User: The binder covers a largely acidic surface on a DUF1877 domain-containing protein, formed by a helix, several strands and nearby loops. The starting design is a 79-residue minibinder.

Target: MGMYAMYQEVKEEDFKKLLESDDFFETIEELEEKDGTELCDIDKMWDALHFLINGLSAIHGTPEDNLLSEFIIGSENFNDEAEEFARYIPTEKVIEISKKLNEINFQDYLKDFDMTNFAENGIYPDIWDYEEEREEIMEELSEHFETLKEFYNKVAENKNIVVVTIG

Starting binder: QSLLEEIEEEMREFMRAVREYIREQKELVDENPDLDEDERKERRAFLIRLYMSIRYIMLKLRQYLRKYFAQLQQQQGGR

Here is the predicted structure of the unmutated complex.
Amino acid sequence: MGMYAMYQEVKEEDFKKLLESDDFFETIEELEEKDGTELCDIDKMWDALHFLINGLSAIHGTPEDNLLSEFIIGSENFNDEAEEFARYIPTEKVIEISKKLNEINFQDYLKDFDMTNFAENGIYPDIWDYEEEREEIMEELSEHFETLKEFYNKVAENKNIVVVTIG
Amino acid sequence: QSLLEEIEEEMREFMRAVREYIREQKELVDENPDLDEDERKERRAFLIRLYMSIRYIMLKLRQYLRKYFAQLQQQQGGR
């Protein structure tokens, strides 16, 4: 079983429902179906994308106030004692992330893509021994970055919140 | 009610059953006197990953079905 990163736009009025919910994932699933809200995922590649951009695996902790980490793994916890990984990004940070992602030339990060370095750092998922898949992996990372950039641009335009779940 | 809407209702019912099953299994893990704390944590973590994997698969399926039915409507004059 893999660990998948999912990103969901949540309107401010619905965010209060999440905070007050007795069953967080029931509420999240209900909100997934609302018209006019964005939803995307980047499969298992959240740690790889994080490491490529930040030089640090997401599992070793996150620098505070780092927009390039937060757009992948969220910025605020819903519940510090929850077993499930669920974070959110408030509207003002969504807007800041959108601006930041539009300033990035992702190809500059790919120039230094080194699968041996990923393997040595234990980056999830453990696929870094398959050198024959290098170009396909780089293509996938590029597609996921663009998916997230377009997602954040739309949510920022709508002035809404992002909920991040990894698992 | 469209066919897509009927399928999505069945998917919601399935996910409700999954959430209830996971909740029940977590309670059984918590109440099992034969497990030590590390074993409980490991089994609870497995149940969480199981739920999250099923949720991801169902989300991808719903996205696929919505695209498929949207394409059919375009081919049939956008109905």

How do they fit together?

Reply: The structures and the effect of every swap are inferred from computer predictions, not measured. The binder's first helix faces the target's helical glutamates E26, E29 and E33. Its second runs across target F25 and the strand residues Y4, M6 and D41, and also reaches the loops. Each design is compared with the baseline, the best sequence up to that point.

User: What does R55F, in the binder's second helix, do?

Reply: It is predicted to impair binding severely. R55 packs against target M6 and F25, forms a salt bridge with E32 and donates a hydrogen bond to T165. Phenylalanine lies against target M6, I28 and E29 but can make neither polar interaction, which probably explains the loss. Binder K26 and R44 also lose their salt bridges to target E84 and E83. The starting design remains the baseline.

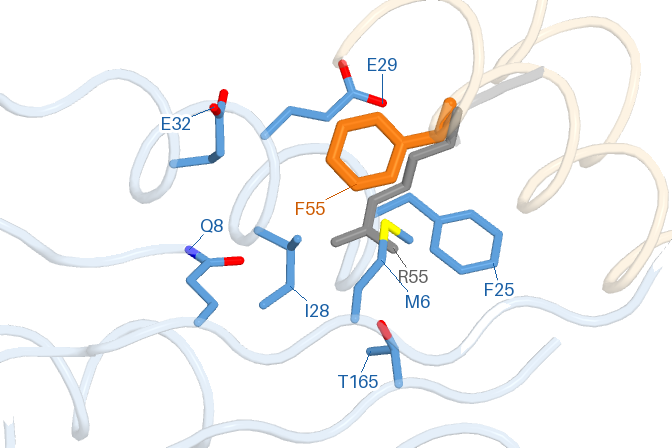
R55F near target M6, F25, E32 and T165, with the old side chain gray, the new one orange and target residues blue. In every panel, a dashed line is a polar contact in that particular model; the text counts only contacts that most of the models share.

User: And M52G, in the same helix?

Reply: Predicted binding improves, and this becomes the baseline. M52 rests on target F25 and G167, whereas glycine only grazes Y4, M6 and G167. Binder R49 gains contact with target M3, while R55 leaves F25. Glycine usually destabilizes a helix, but removing a bulky side chain may let this one settle more comfortably against the target.

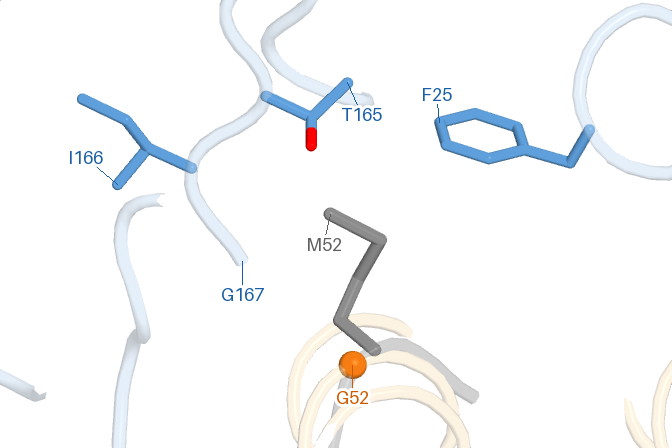
M52G with target F25, T165, I166 and G167.

User: What about D38A, Y51F and Y56D together, all in the second helix?

Reply: The combination is predicted to impair binding greatly, and the baseline stays. The binder adopts a different pose. Y51 had packed on target F25 and hydrogen-bonded to E29, but F51 lies against E133 and E136. Y56 had covered target Y4, M6 and D41, but D56 pairs with the target's K44. Binder position 38 has no stable contact either way. An aspartate facing target D41 could be repelled, though this design cannot separate the swaps.

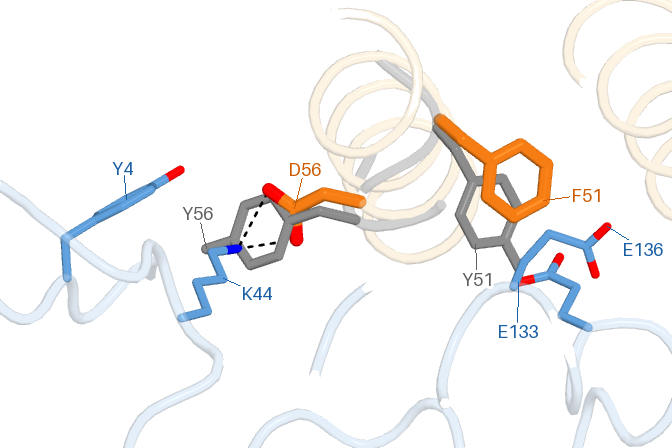
Y56D and Y51F with target Y4, K44, E133 and E136, the old binder laid onto the new pose.

User: How does Y56F fare alone?

Reply: Predicted binding hardly changes, so the swap is not kept. Phenylalanine still covers target Y4, M6 and D41, giving up the tyrosine's hydrogen bond to D41. Binder R19 and R23 also lose salt bridges to target D23. The ring seems to matter more than its hydroxyl.

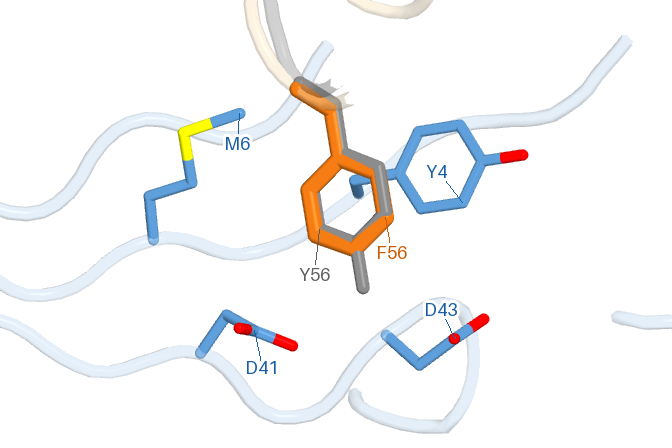
Y56F with target Y4, M6, D41 and D43.

User: Suppose Y56F comes with L59V and, in the first helix, R16K.

Reply: Together they are predicted to improve binding, and all three enter the baseline. F56 packs against target Y4, M6, D41 and now D43. Binder L59 touched target E32 and L39, while the shorter valine touches M6 and E32. Neither arginine nor lysine at binder position 16 holds a steady contact. Valine may fit more snugly beside the ring, but no single swap can take the credit.

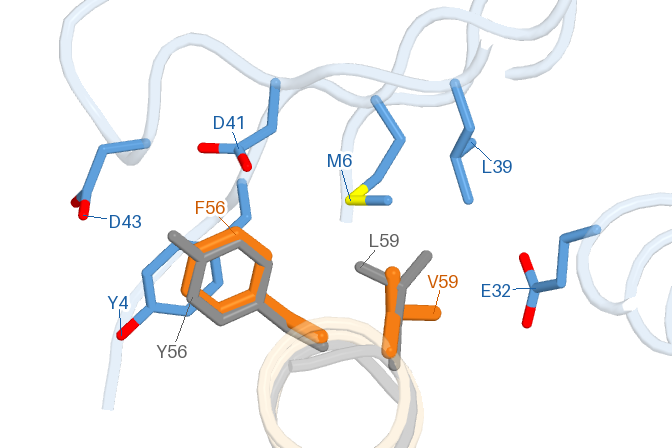
Y56F and L59V with target Y4, M6, E32, L39, D41 and D43.

User: What happens with G52K, F56E and R66K, along the second helix?

Reply: They are predicted to impair binding drastically, and none is kept. No reliable pose emerges, so the new contacts cannot be described. In the baseline, G52 lies close to target Y4 and G167, F56 covers the strands, and R66 pairs with target D35. Lysine may crowd position 52, and glutamate would bring negative charge near target D41 and D43.

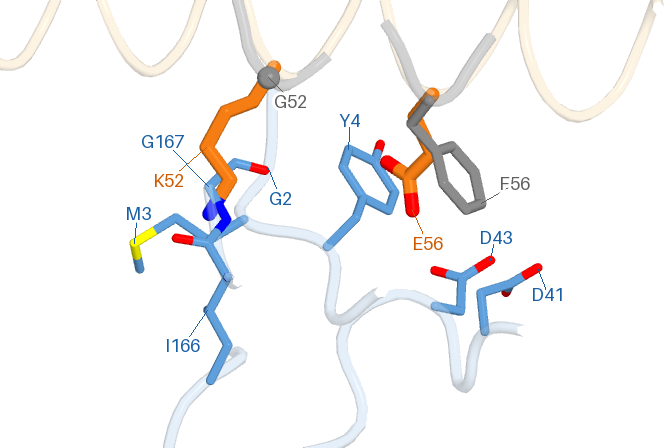
F56E and G52K with target Y4, D41, D43 and G167, the variant laid onto the earlier design's pose.

User: And R66K by itself?

Reply: The prediction is essentially unchanged, and the baseline keeps arginine. R66 forms a salt bridge with target D35 and a hydrogen bond to the backbone of E33. Lysine preserves only the salt bridge, which appears sufficient. This suggests that the previous design suffers mainly from G52K, F56E or both.

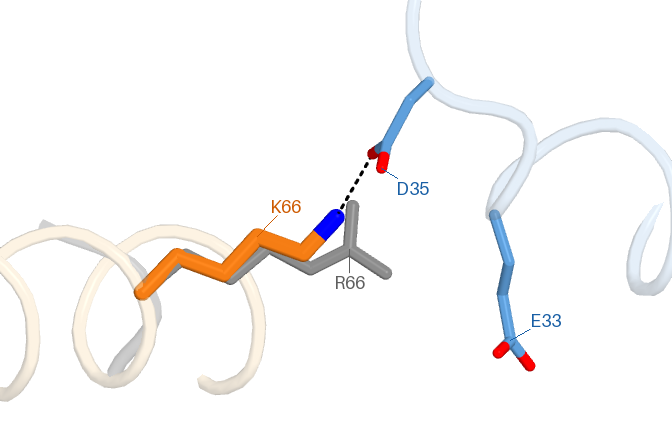
R66K with target E33 and D35.

User: What does K60R do, one helical turn from binder F56?

Reply: It leaves predicted binding about level and is not adopted. K60 pairs with target D41, and arginine's broader charged group reaches D43 as well. Binder Q63 also gains a hydrogen bond to the backbone of target L39. Either positive residue seems to suit this acidic spot, and the added contacts bring no clear benefit.

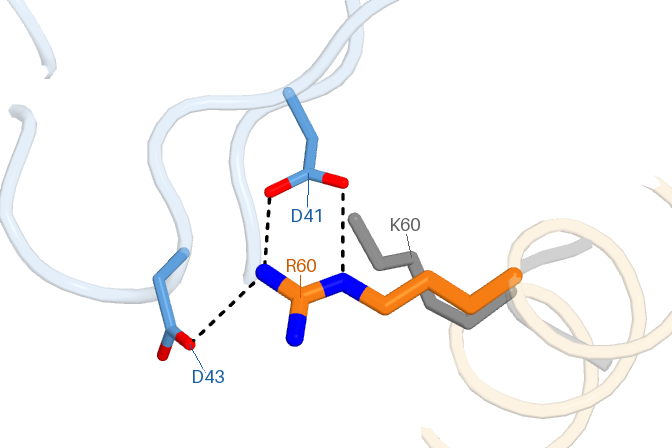
K60R with target D41 and D43.

User: How about F56D?

Reply: This swap is predicted to impair binding, so F56 stays. The ring's packing on target Y4, M6, D41 and D43 disappears, and the binder shifts to another pose where aspartate merely brushes target K44 and I127. A small, negative side chain probably both uncovers the hydrophobic patch and repels the neighboring aspartates.

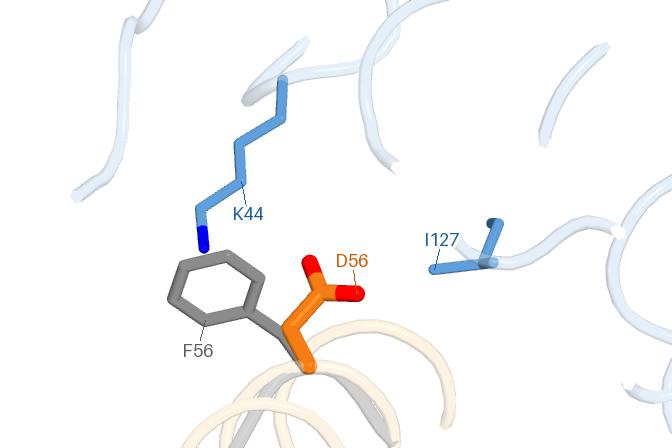
F56D with target K44 and I127, the old binder laid onto the new pose.

User: What if F56K is combined with R55N and R66N?

Reply: Predicted binding is far weaker, and the baseline holds. The pose changes again. Binder position 55 trades its bonds to target E32 and T165 for contact with C40 and the backbone of D41. K56 leaves the ring's site to pair with target E32 and touch T37 and L39, while N66 has no lasting partner. Losing the ring and both arginines plausibly undoes the original fit, though their shares are unknown.

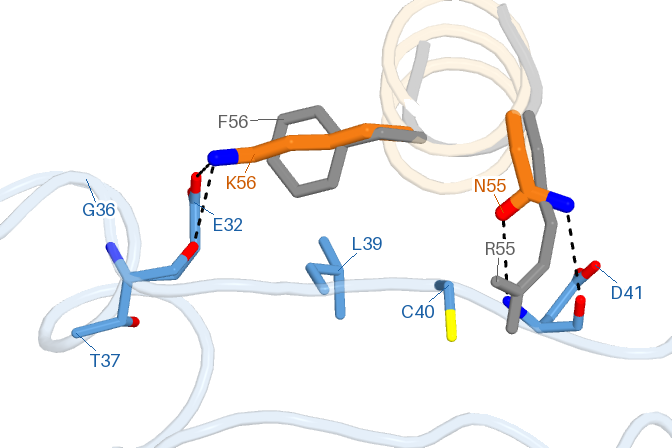
F56K and R55N with target E32, T37, L39, C40 and D41, the old binder laid onto the new pose.

User: And going back to tyrosine, with F56Y?

Reply: There is little predicted difference, and phenylalanine remains. Tyrosine packs on target Y4, M6 and D41 and regains the hydrogen bond to D41, while contact with D43 lapses. Since the rings again look interchangeable, the earlier three-swap gain more likely comes from L59V, R16K or their combination.

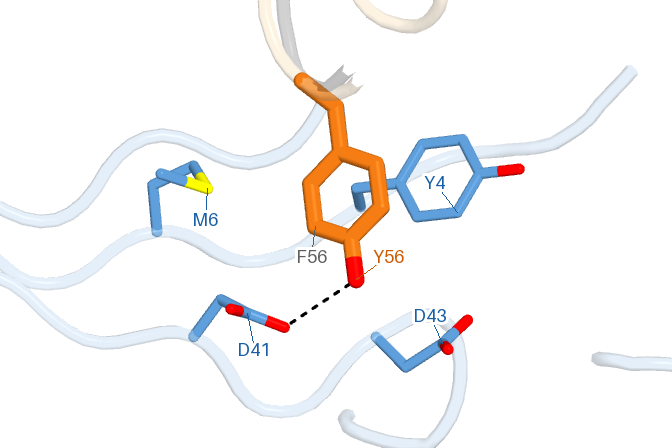
F56Y with target Y4, M6, D41 and D43.

User: What does Y51H do?

Reply: Binding is predicted to stay much the same, so the baseline is unchanged. Like tyrosine, histidine packs against target F25 and hydrogen-bonds to E29. Nearby contacts rearrange, with binder R19 gaining target F25 and losing its salt bridge to E26. A smaller ring with a hydrogen-bond donor apparently does the same job.

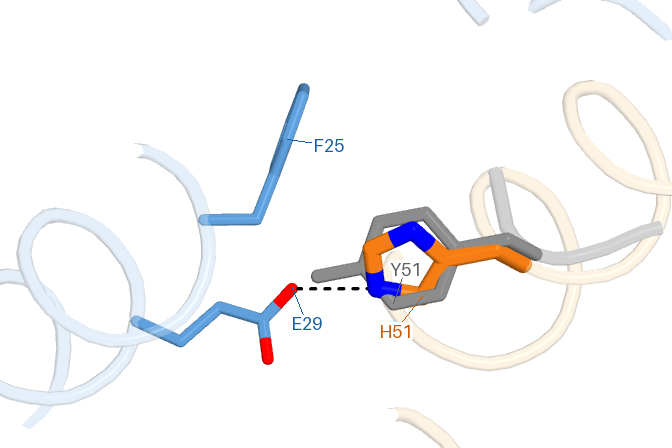
Y51H with target F25 and E29.

User: And F46Y, earlier in the second helix?

Reply: It is neutral for predicted binding and is not carried forward. Both rings rest on target M1, at the start of the chain. The added hydroxyl finds no partner on the target, so it seems to have little to contribute.

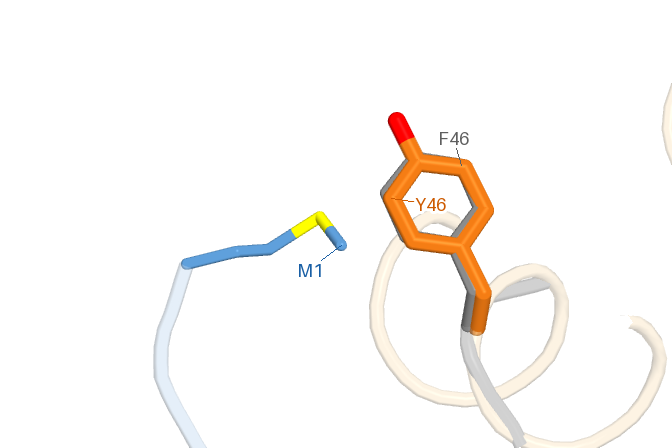
F46Y with target M1.

User: What about R44H on the binder?

Reply: Predicted binding neither clearly rises nor falls, and arginine stays. R44 packs against target E83 and forms a salt bridge with it. Histidine keeps the packing and makes a hydrogen bond instead, while binder K26 picks up a salt bridge to E83, which may compensate.

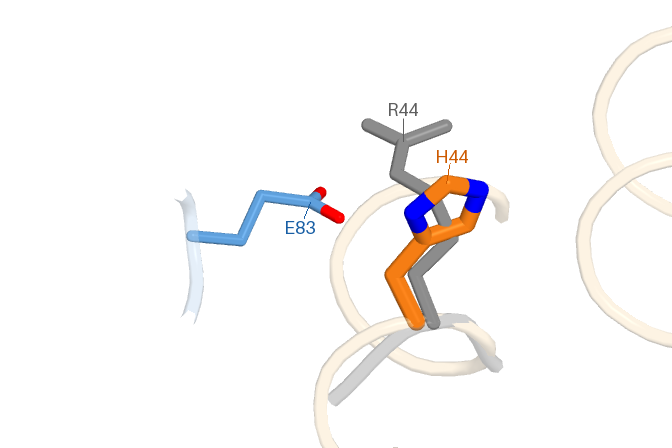
R44H with target E83.

User: How does the design with M15L in the first helix, plus F46I and R66H, fare?

Reply: These swaps are predicted to impair binding and are all left out. Leucine packs on target E29 as methionine did. Isoleucine, however, scarcely reaches target M1, where F46 had packed, and H66 loses the arginine's links to target D35 and E33. Those losses are plausible causes, but none of the swaps is isolated.

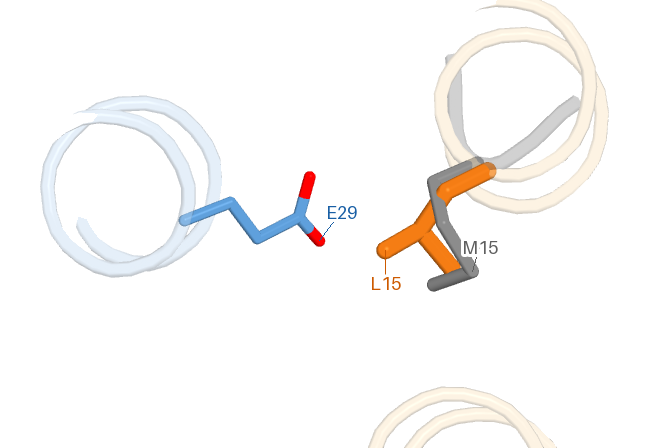
M15L with target E29.

User: And Y51F alone?

Reply: Predicted binding weakens, so tyrosine is retained. Phenylalanine still packs against target F25 but cannot hydrogen-bond to E29. Binder F56 and V59 also lose contact with target D43 and E32, respectively. Because histidine keeps that hydrogen bond and is tolerated, the donor appears to matter at position 51, unlike at 56.

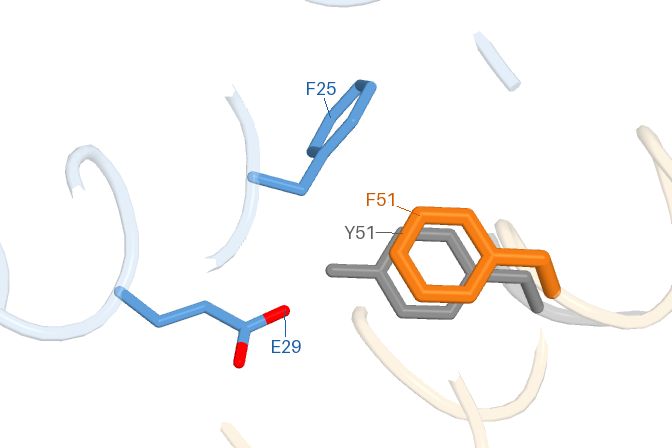
Y51F with target F25 and E29.

User: Which design is best overall?

Reply: The one carrying R16K, M52G, Y56F and L59V. It is predicted to bind far better than the start, with a confidently modelled interface.

Final binder: QSLLEEIEEEMREFMKAVREYIREQKELVDENPDLDEDERKERRAFLIRLYGSIRFIMVKLRQYLRKYFAQLQQQQGGR

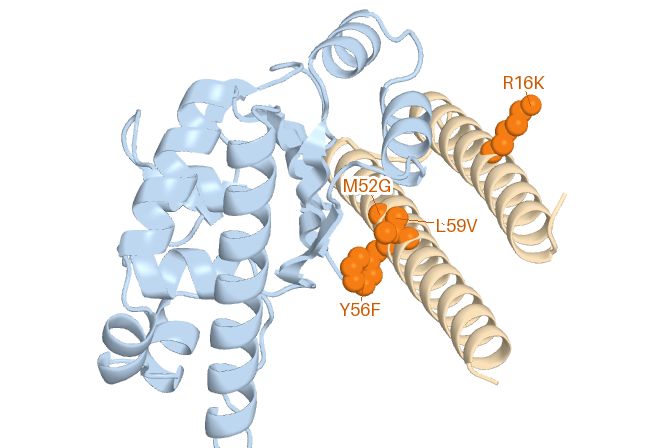
The final complex, with the target pale blue, the binder pale orange and the side chains that differ from the start as orange spheres.

User: What does this target want from a binder?

Reply: The predictions favor a helix that combines aromatic packing with positive side chains for the target's acids. On the binder, they favor arginine at 55 to reach target E32 and T165, phenylalanine or tyrosine at 56 over Y4 and M6, and a hydrogen-bonding ring at 51 for F25 and E29. Glycine is preferred to methionine at 52, where room seems limited. Valine at 59 belongs to the best design, though its own contribution is unresolved.

Around these, lysine or arginine suits binder positions 60 and 66, facing target D41 and D35. Either phenylalanine or tyrosine at 46 covers target M1, and arginine or histidine at 44 serves E83. Binder R12, R19, K26 and R62 add salt bridges, but are never swapped.

The predictions argue against phenylalanine at 55 or 51 and aspartate at 56. Other charged residues at 56 and lysine at 52 also look risky, although they appear only in combined swaps.